Side-chain replacements in a nanobody against cytochrome C2

The target was a Pseudomonadota protein annotated as cytochrome C2, possibly a single domain of it: MSIQRIQPNSRLSRALVYDGRVYVTGQVARNRVQDVFAQTTEVLGLIDELLEESGSDKNHILFAQIWLRNIEADFAQMNAAWEAWIEDGHVPARATVEAKLAAPDILVEIAVTAATVKE

The site was a helical surface with adjoining loops, mixing hydrophobic and polar side chains. The starting nanobody was: EVQLVESGGGVVQPGGSLRLSCAASGFTFPPRVMYWYRQAAGIERELIASIWSNGKKWYVDSVKGRFTISRDNSENTMYLQMNSLRAEDTGLYYCAAFDKEDGEWNQYWGQGTLVTVSS

Every structure and binding outcome here came from prediction, and nothing was measured. Numbering is sequential along each chain, with no antibody scheme, and residues belong to the nanobody unless assigned to the target.

Mutant 1. F98V replaced a CDR3 phenylalanine that lay against target T41 and E42. According to the prediction, the mutant bound better than the starting design, and it became the baseline. Valine touched target A38 and T41, and Q107 also reached that alanine. A smaller side chain probably let the helix settle closer.

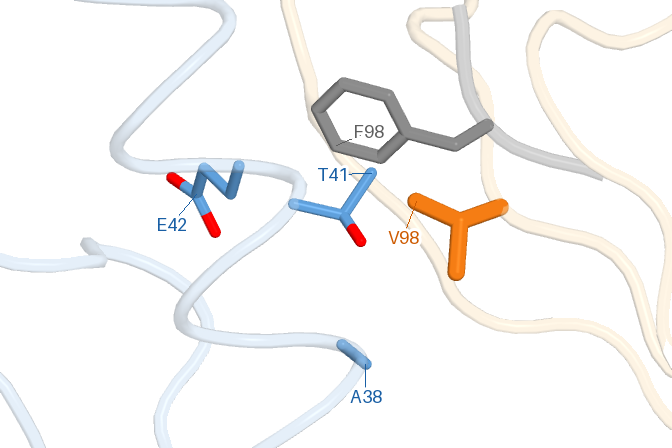
F98V beside target A38, T41 and E42, with the old side chain gray, the new one orange and target residues blue. Only one of the repeated predictions is pictured each time, with dashes for its possible hydrogen bonds; some don't hold up in repeat predictions, and the text doesn't count them.

Mutant 2. R32I in CDR1 came with Q107N in CDR3. R32 had formed a salt bridge with target D48, while Q107 touched target Q34 and A38, with a backbone hydrogen bond to the former. In the model, the pair looked likely to bind far more tightly than the baseline, and both were kept. I32 only grazed target T41, and N107 retained the packing without the hydrogen bond. Y37 gained a hydrogen bond to target Q77, and K56 one to the backbone of target A84. The whole face may have seated better, but neither replacement could be credited alone.

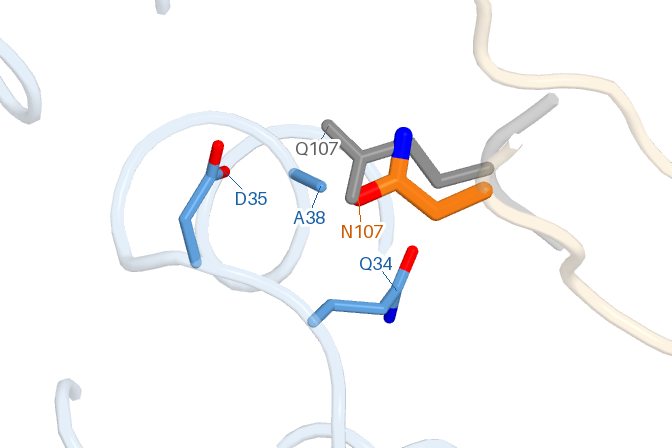
Q107N beside target Q34, D35 and A38.

Mutant 3. V33Y changed a CDR1 valine resting on target F37, and N107Q restored glutamine beside target Q34 and A38. Placed in the baseline, the pair seemed very unfavorable to predicted binding. Y33 met target T41 and A84, and Q107 added hydrogen bonds to target Q34 and D35, but W52 lost target T41. The tyrosine may have crowded W52, although its effect was not isolated.

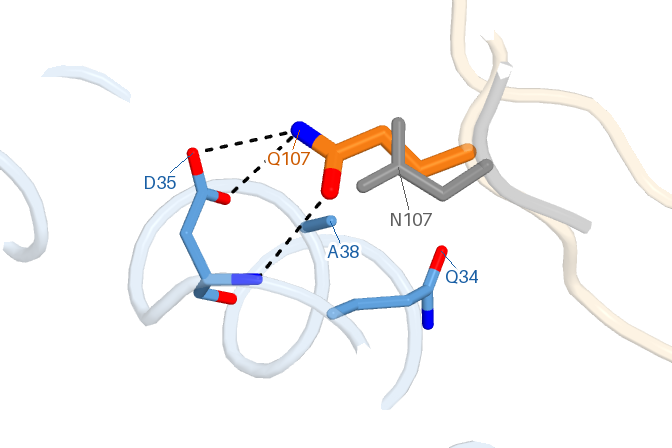
N107Q beside target Q34, D35 and A38.

Mutant 4. I32F enlarged a residue that grazed target T41, and N107D put a charge on one touching target Q34 and A38. The prediction had this mutant binding far worse than the baseline. No reliable docked structure emerged. Repulsion from target D35 was plausible, but so was trouble from the added ring.

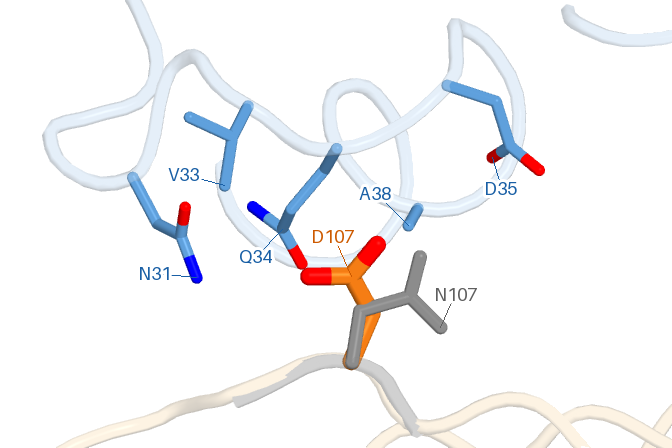
N107D laid onto the baseline's pose, near target N31, V33, Q34, D35 and A38.

Mutant 5. W52Y replaced the CDR2 tryptophan lying across target T41 and A84. Taken alone, it was expected to bind less tightly than the baseline. Tyrosine kept only the alanine contact, though K56 gained a hydrogen bond to the backbone of target E83. A single ring was probably too small to span both helices.

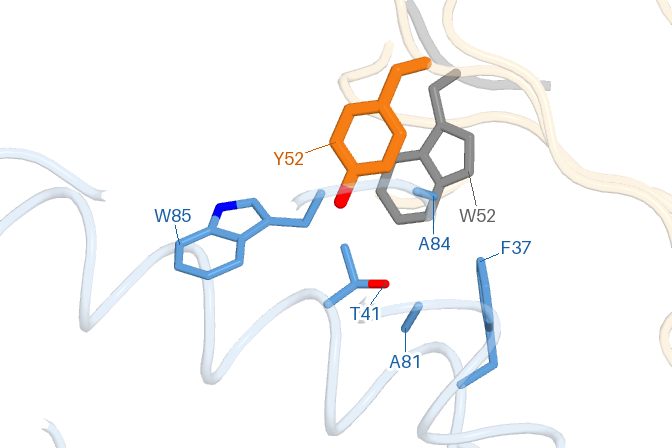
W52Y among target F37, T41, A81, A84 and W85.

Mutant 6. W105L replaced a CDR3 tryptophan that covered target T41, E42 and G45 and made a backbone hydrogen bond to target N31. In the baseline, leucine appeared highly unfavorable to modelled binding. The nanobody could not be placed with confidence, so a need for a flat aromatic surface here was only an inference.

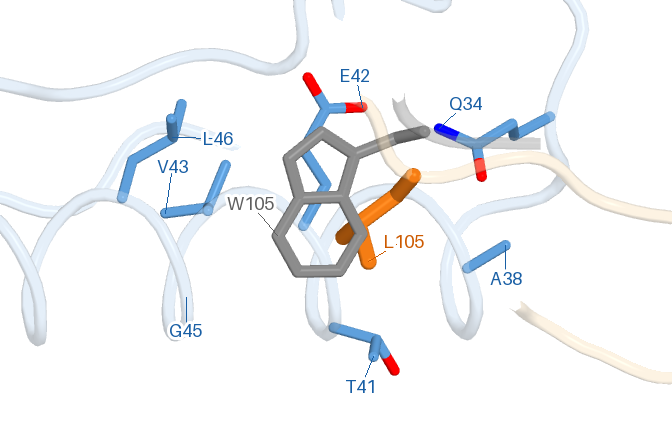
W105L laid onto the baseline's pose, near target T41, E42, G45 and L46.

Mutant 7. Y35F removed the hydroxyl from a CDR1 tyrosine resting against target F37. By the prediction, it bound much worse than the baseline. No dependable binding geometry was found, and the original ring contact did not explain why the hydroxyl should matter.

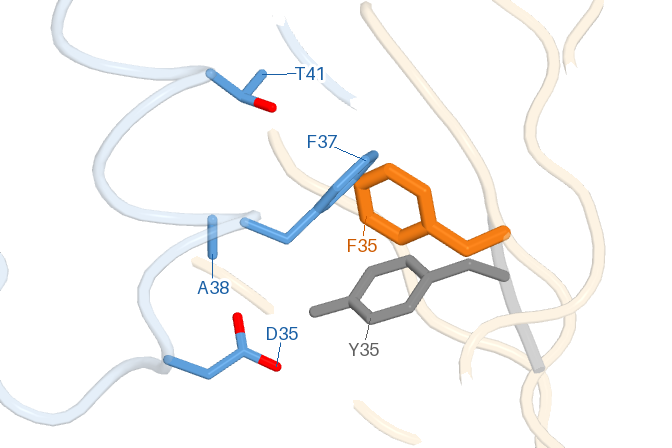
Y35F near target D35, F37, A38 and T41.

Mutant 8. Y35L put an aliphatic side chain in place of the same ring on target F37. On its own, it was expected to bind far less tightly than the baseline. Leucine still touched that phenylalanine, but Y37 lost target Q77 and N107 lost target A38. Hydrophobic contact alone apparently could not do the tyrosine's job.

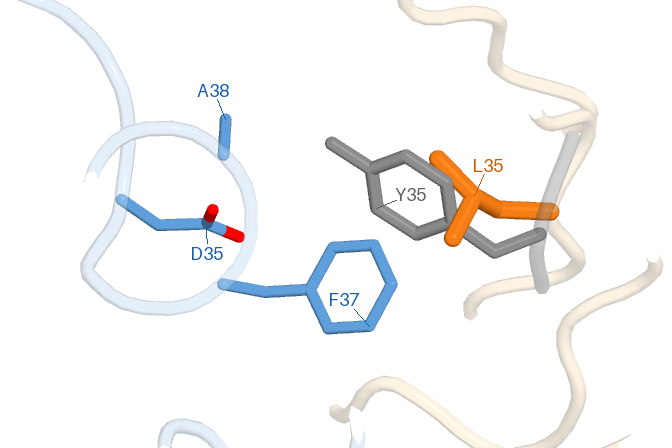
Y35L near target D35, F37 and A38.

Mutant 9. W52F shrank the ring on target T41 and A84, while N107T altered the residue on target Q34 and A38. Together they seemed strongly unfavorable to the baseline's computed binding. F52 touched target F37 and A84, T107 traded its packing for a hydrogen bond to target Q34, and Y37 lost target Q77. Either replacement could have unsettled the fit.

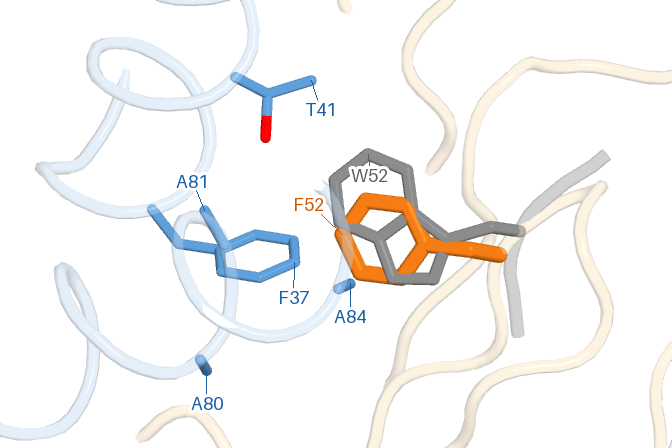
W52F among target F37, T41, A80, A81 and A84.

Mutant 10. W105Y replaced the tryptophan covering target T41, E42 and G45. The mutant was predicted to bind better than the baseline and took its place. Tyrosine kept the contact with target E42 and the backbone hydrogen bond to target N31, while E104 gained a salt bridge to target R30. The smaller ring may have let the loop adjust while preserving an aromatic face that leucine lacked.

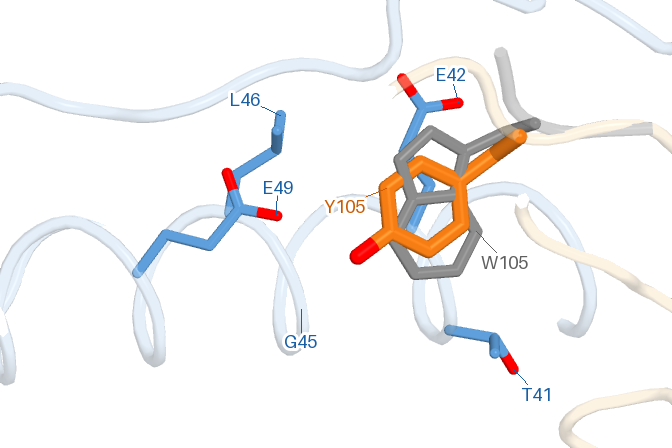
W105Y beside target T41, E42, G45, L46 and E49.

Mutant 11. K100H replaced the CDR3 lysine that formed a salt bridge with target E49. By itself, it was modelled as binding far less tightly than the baseline. Histidine hardly reached the glutamate, probably being too short and too seldom charged to sustain the pairing.

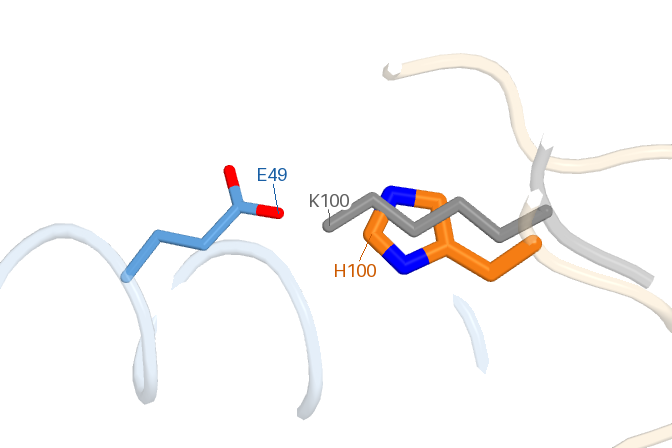
K100H beside target E49.

Mutant 12. N107E replaced the asparagine that now lay against target V33 and A38. Set into the baseline, it looked very unfavorable to predicted binding. Glutamate touched target Q34 and A38 but brought its charge near target D35. The baseline's hydrogen bonds from Y35 to target D35 and from framework R45 to the backbone of target Q34 disappeared. Repulsion was a likely cause, consistent with the earlier mutant containing N107D.

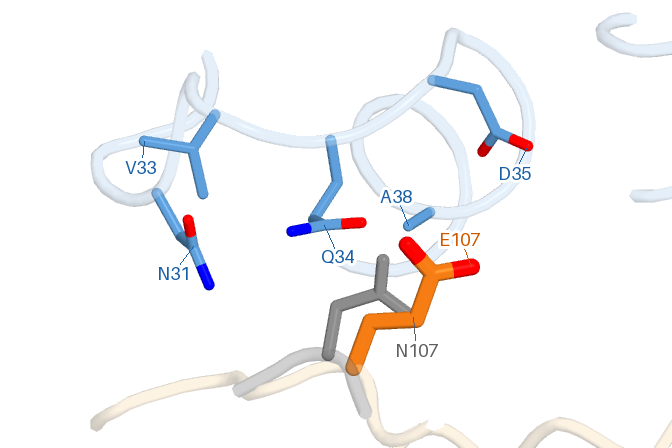
N107E near target N31, V33, Q34, D35 and A38.

Mutant 13. E104D shortened the CDR3 glutamate paired with target R30. According to the prediction, it bound far worse than the baseline. Aspartate scarcely touched the arginine, the nanobody shifted, and R45 lost its hydrogen bond to target Q34. With the charge unchanged, lost reach was the likely problem.

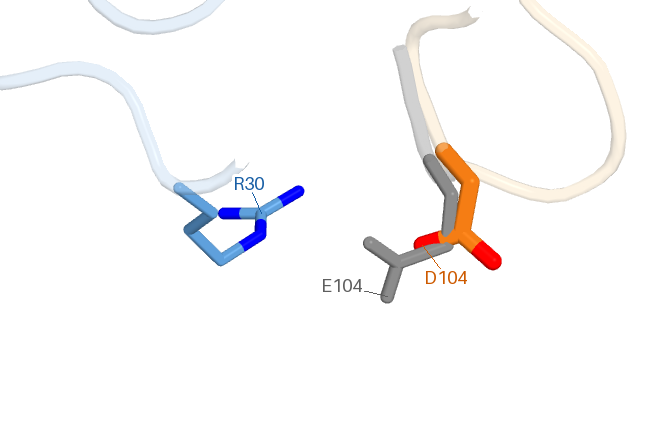
E104D beside target R30.

Mutant 14. K56Y replaced a CDR2 lysine hydrogen-bonded to the backbone of target A84 and I86. Taken alone, it was expected to bind much less tightly than the baseline. Tyrosine lay against target E83 and A84 without those bonds, and Y37, R45 and V98 also lost contacts. The lysine's amine probably anchored carbonyls at the helix end in a way the ring could not.

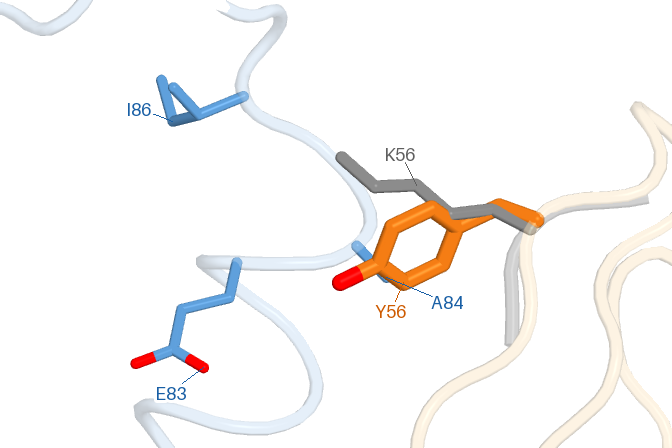
K56Y beside target E83, A84 and I86.

Mutant 15. N106L replaced a CDR3 asparagine that only brushed target N31. It seemed inconsequential for predicted binding, and the baseline kept its asparagine. Leucine made the same marginal contact, suggesting that neither side chain contributed much.

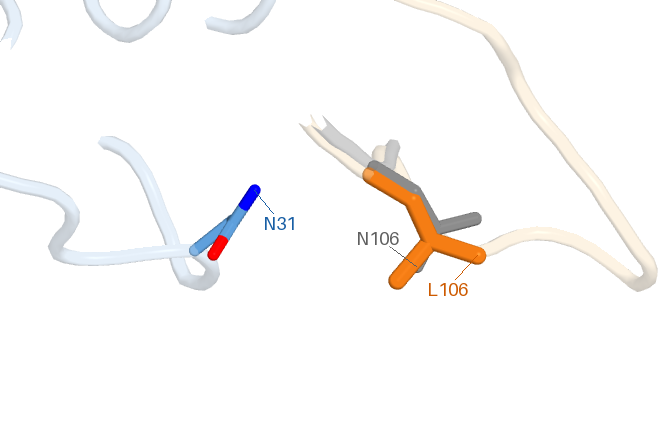
N106L beside target N31.

Mutant 16. W52Q replaced the tryptophan that by now covered target F37, T41, A81 and A84. The prediction put its binding far below the baseline's. Glutamine merely skimmed target A84, and Y35, R45 and V98 lost contacts too. As with the smaller rings, the likely fault was poor coverage of this largely nonpolar patch.

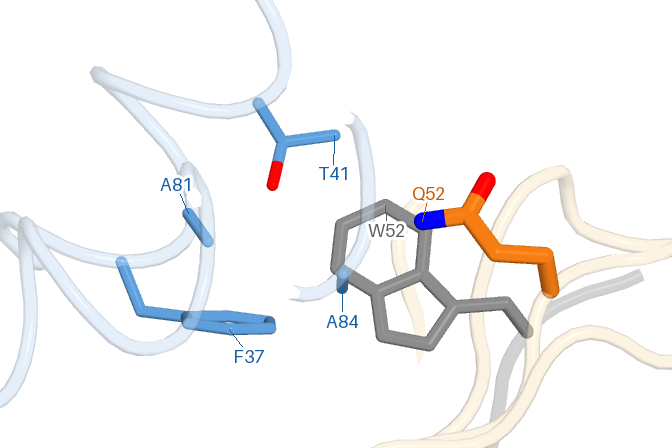
W52Q among target F37, T41, A81 and A84.

Mutant 17. Y35F was made again, now in a baseline where the tyrosine both touched target F37 and hydrogen-bonded to target D35. On its own, it was expected to bind far less tightly. No trustworthy complex emerged, but the bond to the aspartate offered a possible reason why neither phenylalanine nor leucine had substituted for tyrosine.

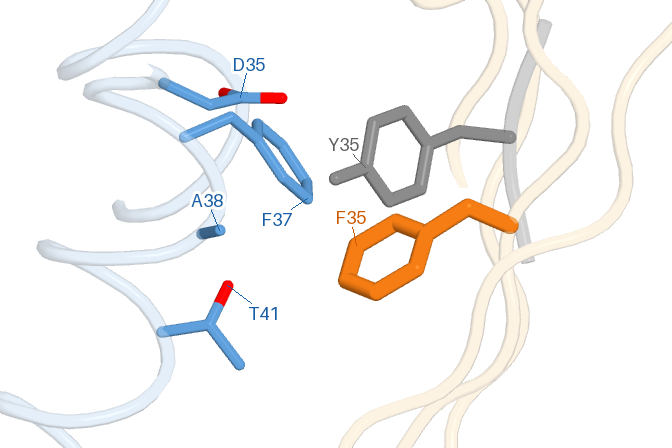
Y35F near target D35, F37, A38 and T41.

The best design was mutant 10, which carried R32I, F98V, W105Y and Q107N. It had a confidently modelled interface and was predicted to bind far better than the start. Its sequence was: EVQLVESGGGVVQPGGSLRLSCAASGFTFPPIVMYWYRQAAGIERELIASIWSNGKKWYVDSVKGRFTISRDNSENTMYLQMNSLRAEDTGLYYCAAVDKEDGEYNNYWGQGTLVTVSS

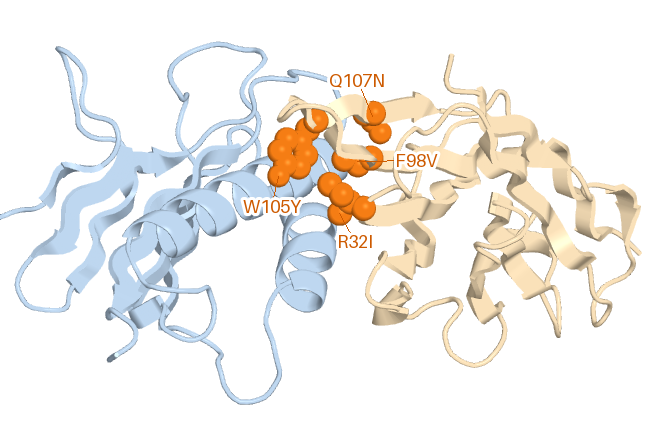
The final complex, with the target pale blue, the nanobody pale orange and side chains that differ from the start as orange spheres.

The predictions favored a hydrophobic center around target F37, built from V33, Y35, L47 and W52, with W58 on target A80. They preferred tryptophan at 52, tyrosine with its hydroxyl at 35, compact valine over phenylalanine at 98, and an aromatic at 105, where tyrosine did best. Framework Y37 added hydrogen bonds to target D35 and Q77, though it was never varied.

Around that center, they favored long charged side chains: K100 for target E49, E104 for target R30, and K56 for the backbone of target A84 and I86. Neutral asparagine at 107 was favored together with isoleucine at 32. By the same predictions, the things to avoid were shortening the salt-bridge partners, trading K56 for a ring, shrinking W52, removing the Y35 hydroxyl, and putting an acid at 107 beside target D35.